The target is bacteriohemerythrin from Solidesulfovibrio.

Target sequence: MALLAWSDRLSVNIAEIDNQHHKLVDMVNELHDAMKSGKAETVLMRIVKELKQYAATHFALEEKYMKGNNYPEYQIHKTEHDKFVAKVVQVESDCNKGKCAMSMDILSFLSGWLVNHIKGTDKKYGPFLNNCGIH

Starting minibinder sequence: NKEKEEIEKIEKEEAKTFEKELAKDLKKVKKSKLSSSKKSLIIQLLIMRFQFNIALLSEENQKKAYKEEYKIIKKILN

In silico complex, binder last:
Amino acid sequence: MALLAWSDRLSVNIAEIDNQHHKLVDMVNELHDAMKSGKAETVLMRIVKELKQYAATHFALEEKYMKGNNYPEYQIHKTEHDKFVAKVVQVESDCNKGKCAMSMDILSFLSGWLVNHIKGTDKKYGPFLNNCGIH
Amino acid sequence: NKEKEEIEKIEKEEAKTFEKELAKDLKKVKKSKLSSSKKSLIIQLLIMRFQFNIALLSEENQKKAYKEEYKIIKKILN
Repeated sequence: MALLAWSDRLSVNIAEIDNQHHKLVDMVNELHDAMKSGKAETVLMRIVKELKQYAATHFALEEKYMKGNNYPEYQIHKTEHDKFVAKVVQVESDCNKGKCAMSMDILSFLSGWLVNHIKGTDKKYGPFLNNCGIH
Repeated sequence: NKEKEEIEKIEKEEAKTFEKELAKDLKKVKKSKLSSSKKSLIIQLLIMRFQFNIALLSEENQKKAYKEEYKIIKKILN
């Protein structure tokens, strides 16, 4: 049973972005399943690293659309992206030093941040970018 | 408008379904022979899943569902 069920309520009405959001949801669910089944820390760390790398690629696409079309709230949106990346980098650093036990707090942060960012912050750019011809 | 009211009615029924599923699953975990640490993990995951399903609803229906979550947890887990 997945932690996060994809819902059309999460759509931002941009097909490429919705597909990338779906992949991010899948990665959070992969981390959840690995933790629930008691996978080794090295497996959990690999999933977090892959999620970070994909999120950075995904954020770059969103920022390209927003900046390239003069989206008024681009800077506020980018700040949320930067804070997420900084947090994940900190988690990785702590775990590489043996100071991190993959915990419910980390899963809760990743899943909560992702859902709230998609349904709130990302949804705001949808109508704007659609009006610029991006679907 | 009429469309908004229909959506909120559908959301109330969805929330009731999520509430019933949470209660059922919490009872199963409480009665299980799992270790205390495994029970705690599963309970946290069940609550997180409920909260994510509720988070996709309107703020009004979220507020009602969180109140029901508290009642369900108190009744089943003490």

Nothing was measured at the bench: all the structures and all the effects on binding described here are a model's predictions.

The first candidate, I42V/Q62F, scored below the starting sequence, which remained the working design. Binder Ile42, in helix 2, had only grazed the target's Lys36, and binder Gln62, in helix 3, had only grazed the target's Lys119. The replacements shortened one side chain and turned the other from polar to aromatic. The model could not place the resulting binder reliably, and such marginal starting contacts did not explain the decline.

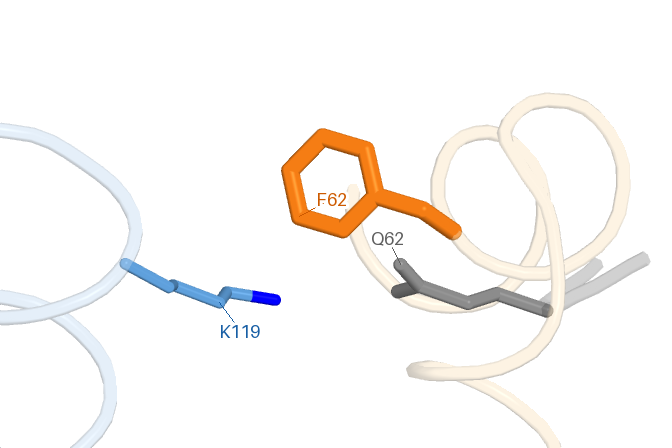
Q62F is shown near target Lys119 with the candidate laid onto the earlier design's pose, the old side chain in gray, the new one in orange and the target in blue. Here and below, any dashes link polar atoms that lie close in one sampled model; the text goes by what most predictions agree on, which may be fewer bonds.

R49S/L56A was strongly disfavored by the calculation. Both positions lay in binder helix 2, where Arg49 had rested against Met1 and Leu3 of the target's N-terminal loop and Leu56 against the target's Leu10. Serine and alanine are much shorter, so the candidate probably gave up nonpolar packing in both places. It yielded no dependable pose, and the cost could not be divided between the replacements.

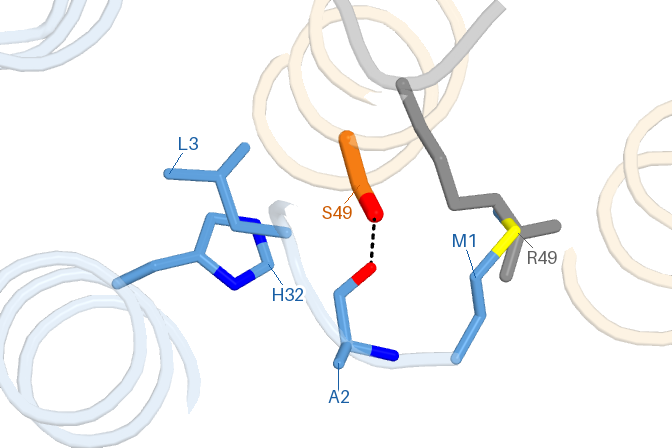
R49S is shown with target Met1, Ala2, Leu3 and His32.

The single replacement F52M scored far above the starting sequence and became the working design. In binder helix 2, Phe52 had lain between the target's loop residues Leu3 and Leu4 and its helical residues Ser111 and Gly112. Methionine kept these contacts except the one with Leu3, while binder Leu41 and Met48 lost touch with the target's Met104. The gain therefore did not come from touching more of the target. A plausible reading is that a slimmer, more flexible hydrophobic side chain fitted this space better than a rigid ring.

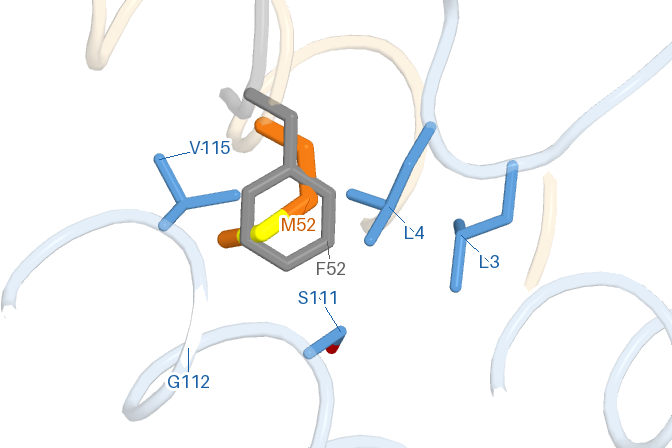
F52M is shown with target Leu3, Leu4, Ser111, Gly112 and Val115.

L56F fell far below the working design. Where binder Leu56 had packed against the target's Leu10, phenylalanine also reached Leu4, Arg9, Val115 and Lys119. Other contacts shifted as well. Binder Glu21 met the target's Met1, and binder Leu41 and Met48 regained Met104, but Leu41 left the target's Met35 and binder Met52 left Leu4 and Gly112. The larger ring may have made room for itself by disturbing the seating of the helix, a reminder that added contacts need not mean a better fit.

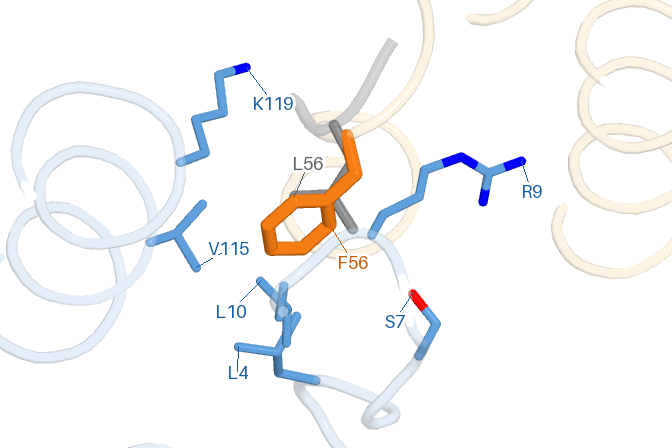
L56F is shown with target Leu4, Ser7, Arg9, Leu10, Val115 and Lys119.

The calculation also heavily disfavored M52F/L57F. This candidate put the ring back at binder position 52, where methionine had packed against the target's Leu4, Ser111 and Gly112. It added another at Leu57, a binder loop residue that had just brushed the target's Arg9. No trustworthy pose emerged. Undoing the earlier gain at position 52 could have accounted for much of the loss, so little was learned about position 57.

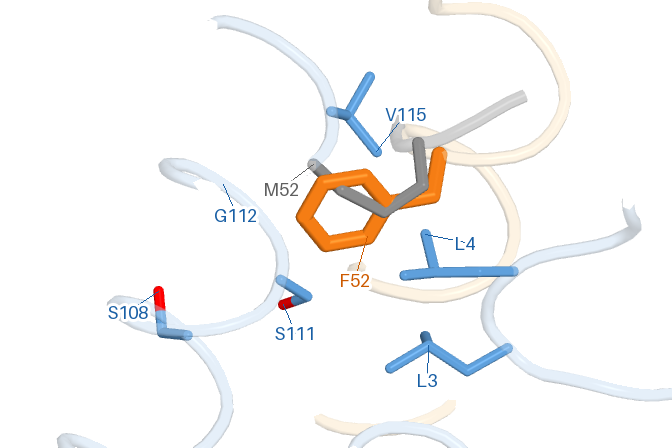
M52F is shown with target Leu3, Leu4, Ser108, Ser111, Gly112 and Val115.

M48L/M52L scored above the working design and took its place. Binder Leu48, in helix 2, retained the methionine's contacts with the target's Leu3, Leu107 and Ser108 and also reached Met104. One turn along, binder Leu52 kept the target's Ser111 and exchanged Leu4 and Gly112 for Leu3 and Val115. The backbone of binder Leu57 gained a hydrogen bond to the target's Lys119. Leucine is hydrophobic, suits helices and has less flexibility to lose on binding than methionine, which may have helped, although the benefit could be credited only to the pair.

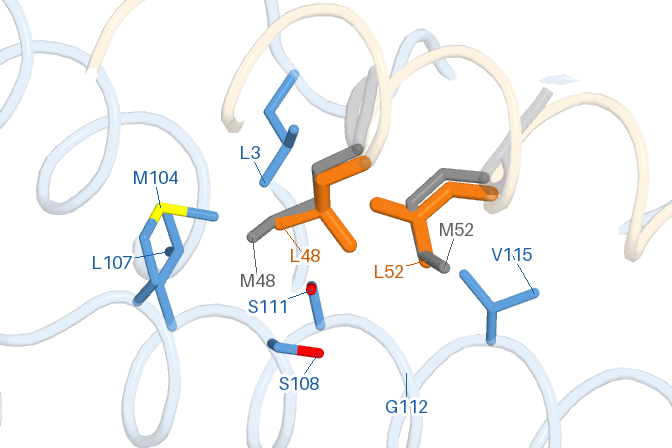
M48L/M52L is shown with target Leu3, Met104, Leu107, Ser108, Ser111, Gly112 and Val115.

With L41D/L45F/Q62F, the candidate scored well below the working design. In binder helix 2, Leu41 had packed against the target's Met35 and Met104, whereas aspartate, short and charged, found no stable partner. Binder Leu45 had touched the target's His32, Lys36 and Met104; phenylalanine kept only His32 and added Leu3. Binder Phe62 skimmed the target's Asn116 in place of Lys119, and the hydrogen bond from binder Lys38 to the backbone of target Lys36 disappeared. This end of helix 2 seemed to have lost its footing, though no one replacement could be blamed.

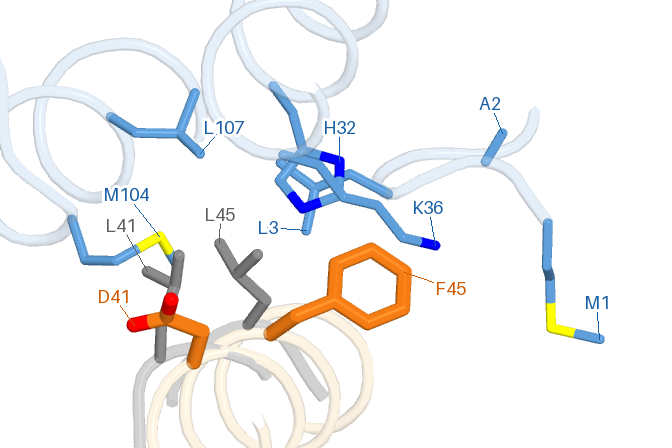
L45F and L41D are shown with target Met1, Ala2, Leu3, His32, Lys36, Met104 and Leu107.

Q44K/L56F/L57F was sharply disfavored. In the working design, binder Gln44 of helix 2 had leaned on the target's Met104, Leu56 had packed against Leu10, and Leu57 had made its backbone hydrogen bond to Lys119. The model gave no reliable placement in which to examine the new side chains. Because L56F had already been costly alone, it was the likeliest cause, and the effect of lysine at position 44 remained open.

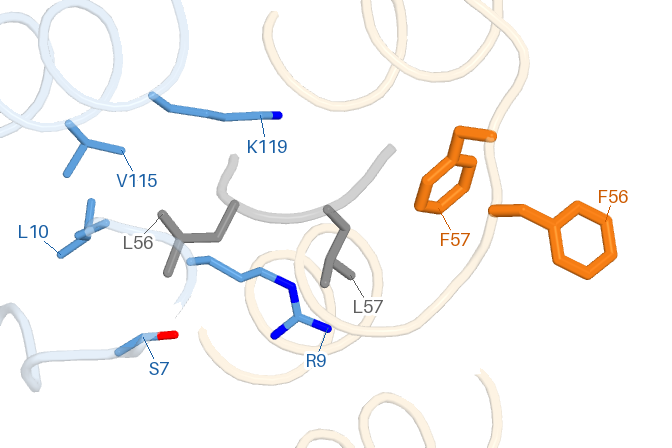
L56F and L57F are shown near target Ser7, Arg9, Leu10, Val115 and Lys119, with the candidate laid onto the earlier design's pose.

Q44I/L56W likewise scored far below the working design. It placed a branched hydrophobic residue where binder Gln44 had met the target's Met104, and the bulkiest aromatic residue where binder Leu56 had met Leu10. The binding pose was again uncertain. Crowding by tryptophan would agree with the result for phenylalanine at position 56, but isoleucine could also have contributed.

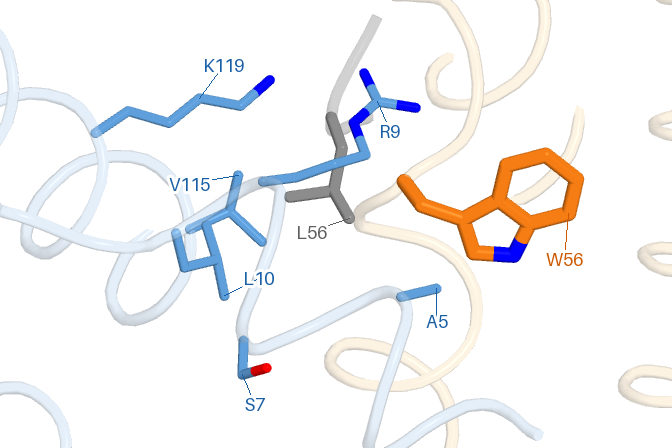
L56W is shown with target Ala5, Ser7, Arg9, Leu10, Val115 and Lys119.

The calculation favored I42L/Q44K/N53Q, and all three replacements in binder helix 2 were carried into the working design. Ile42 had held no lasting contact, whereas Leu42 packed against the target's Lys36. Lys44 preserved the glutamine's contact with the target's Met104, as its long hydrocarbon stem would allow. Neither asparagine nor glutamine at binder position 53 engaged the target consistently. Leucine and glutamine generally suit helices better than isoleucine and asparagine, so a steadier helix may have added to the new packing, but the individual contributions were not separated.

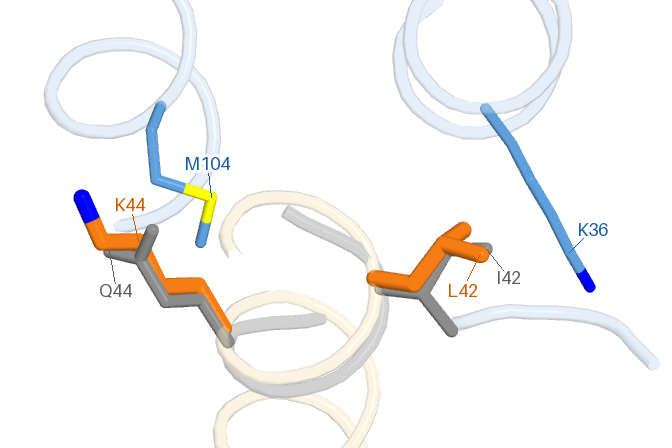
Q44K and I42L are shown with target Lys36 and Met104.

L45E scored below the working design. Binder Leu45 had packed against the target's His32, Lys36 and Met104. Glutamate stayed against the first two, adding a hydrogen bond to His32 and a salt bridge to Lys36, but it lost Met104. Although binder Leu52 picked up the target's Leu4, binder Leu41 left Met35, Leu42 left Lys36, and Lys38 lost its hydrogen bond to the target backbone. The new polar bonds apparently did not repay the lost packing and the cost of stripping water from a charged group.

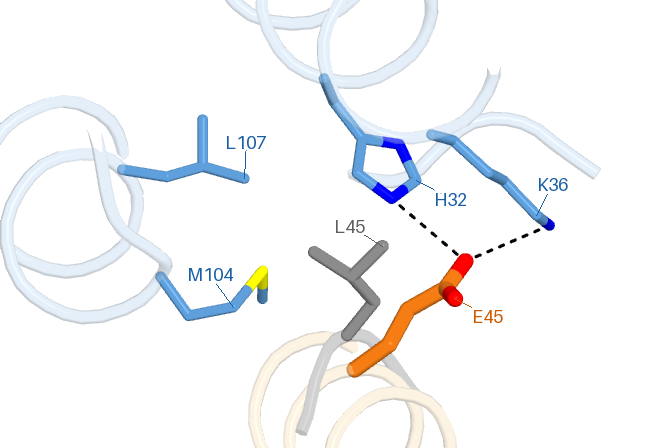
L45E is shown with target His32, Lys36, Met104 and Leu107.

The replacement L48G was strongly disfavored. Binder Leu48 had occupied the middle of the interface, against the target's Leu3, Met104, Leu107 and Ser108. Glycine has no side chain to fill that space and also tends to destabilize helices. Either effect could explain why the model no longer settled on a pose.

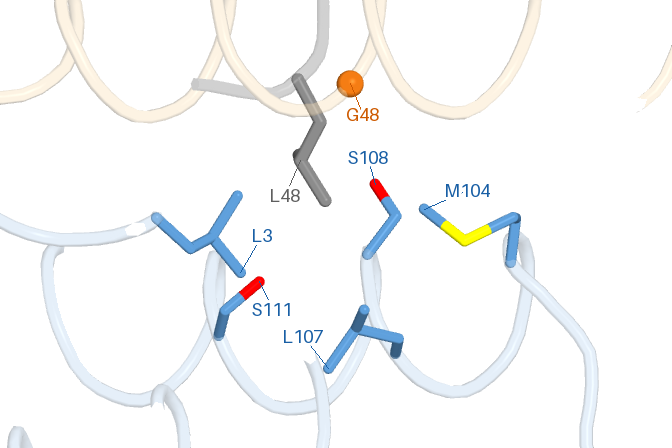
L48G is shown with target Leu3, Met104, Leu107, Ser108 and Ser111.

Q62G scored about level with the working design and was not adopted. Binder Gln62 had made only glancing contact with the target's Lys119, and glycine made no persistent contact. The same kind of truncation that had been so costly at position 48 hardly mattered here, suggesting that this helix 3 side chain contributed little to predicted binding.

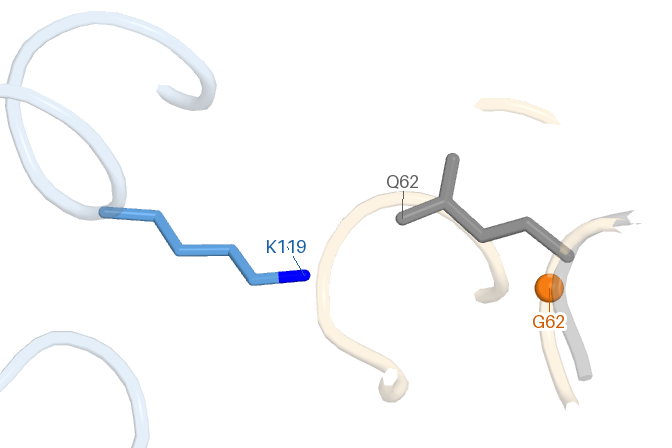
Q62G is shown with target Lys119.

L52F was disfavored by the calculation. At binder position 52, phenylalanine kept the leucine's contacts with the target's Leu3, Ser111 and Val115 and added Leu4 and Gly112. Its neighbors gave ground, however: binder Leu48 lost the target's Ser108, Leu56 lost Val115, and Leu57 lost its backbone hydrogen bond to Lys119. The ring may have propped the helix slightly away from the target. Phenylalanine had now scored below both methionine and leucine in direct comparisons at this position.

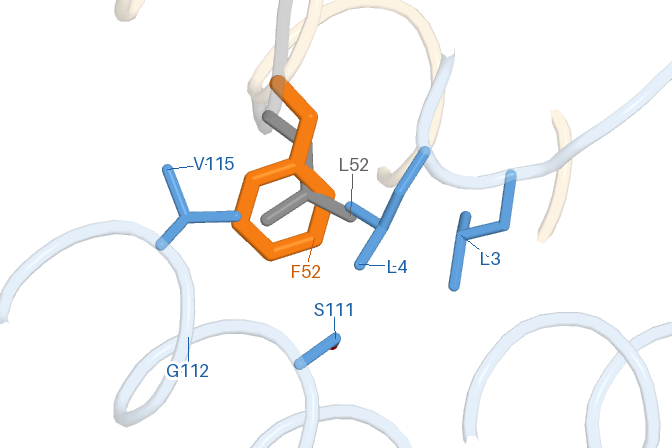
L52F is shown with target Leu3, Leu4, Ser111, Gly112 and Val115.

The candidate R49Y/L52E scored far below the working design. Tyrosine replaced the flexible binder arginine that had lain along the target's Met1 and Leu3, and glutamate replaced the binder leucine that had nestled against Leu3, Ser111 and Val115. The model could not position the candidate with confidence. A charge in the largely nonpolar site around position 52 was a reasonable suspect, though the tyrosine was not examined separately.

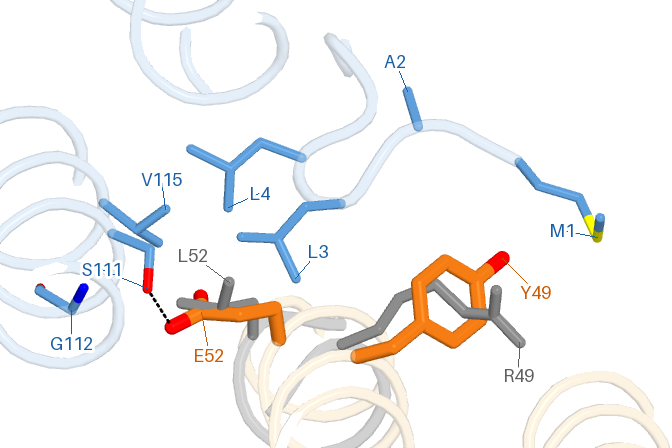
L52E and R49Y are shown with target Met1, Ala2, Leu3, Leu4, Ser111, Gly112 and Val115.

K44R was neither favored nor disfavored to any real degree, so lysine stayed. Arginine at binder position 44 kept the packing against the target's Met104 and added a salt bridge to the target's Asp105. Ion pairs at the edge of an interface compete with water and often bring little net benefit, which may have been the case here.

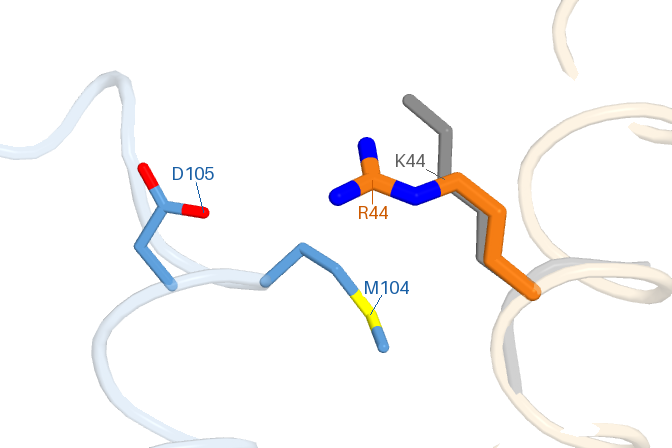
K44R is shown with target Met104 and Asp105.

The best design overall was thus the one that emerged from I42L/Q44K/N53Q, differing from the start by I42L/Q44K/M48L/F52L/N53Q. It scored far above the starting sequence, and its interface was predicted with confidence.

Final sequence: NKEKEEIEKIEKEEAKTFEKELAKDLKKVKKSKLSSSKKSLLIKLLILRFQLQIALLSEENQKKAYKEEYKIIKKILN

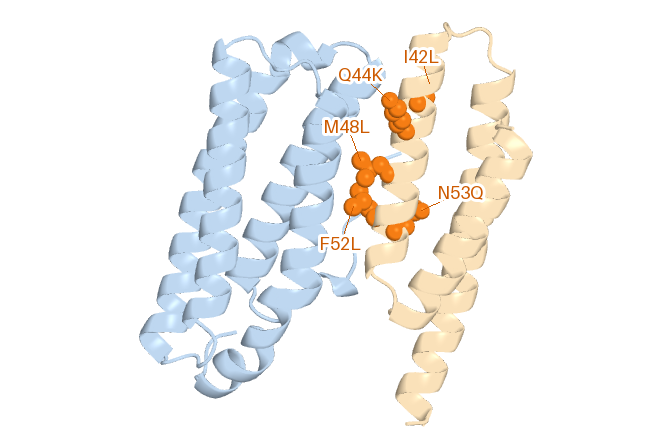
The final complex is shown with the target in pale blue, the binder in pale orange and the side chains that differ from the start as orange spheres.

Against this target, the predictions favored a stripe of medium-sized aliphatic side chains along binder helix 2. Leu48 and Leu52 formed its center, covering the target's Leu3 and the helical surface from Met104 to Val115. At one end, binder Leu41, Leu42 and Leu45 covered the target's His32, Met35, Lys36 and Met104; at the other, binder Leu56 met Leu10 and Val115. Long side chains with polar tips suited the flanks, with binder Arg49 on the target's Met1 and Leu3, and lysine or arginine at binder position 44 on Met104.

Polar contacts framed this stripe in the final model. Binder Glu11 and Glu14 formed salt bridges with the target's Arg9, binder Lys38 hydrogen-bonded to the backbone of target Lys36, and the backbone of binder Ala55 and Leu57 bonded to target Lys119. Binder position 62 appeared to need no side chain.

The predictions argued against phenylalanine at binder positions 52 and 56, glycine at 48 and glutamate at 45. Acidic residues at 41 and 52, rings at 45, 49 and 57, and shorter side chains at 49 and 56 were also suspect, though they appeared only alongside other replacements. Overall, the calculation favored side chains that filled their own space and left their neighbors' contacts in place over those that merely reached more of the target.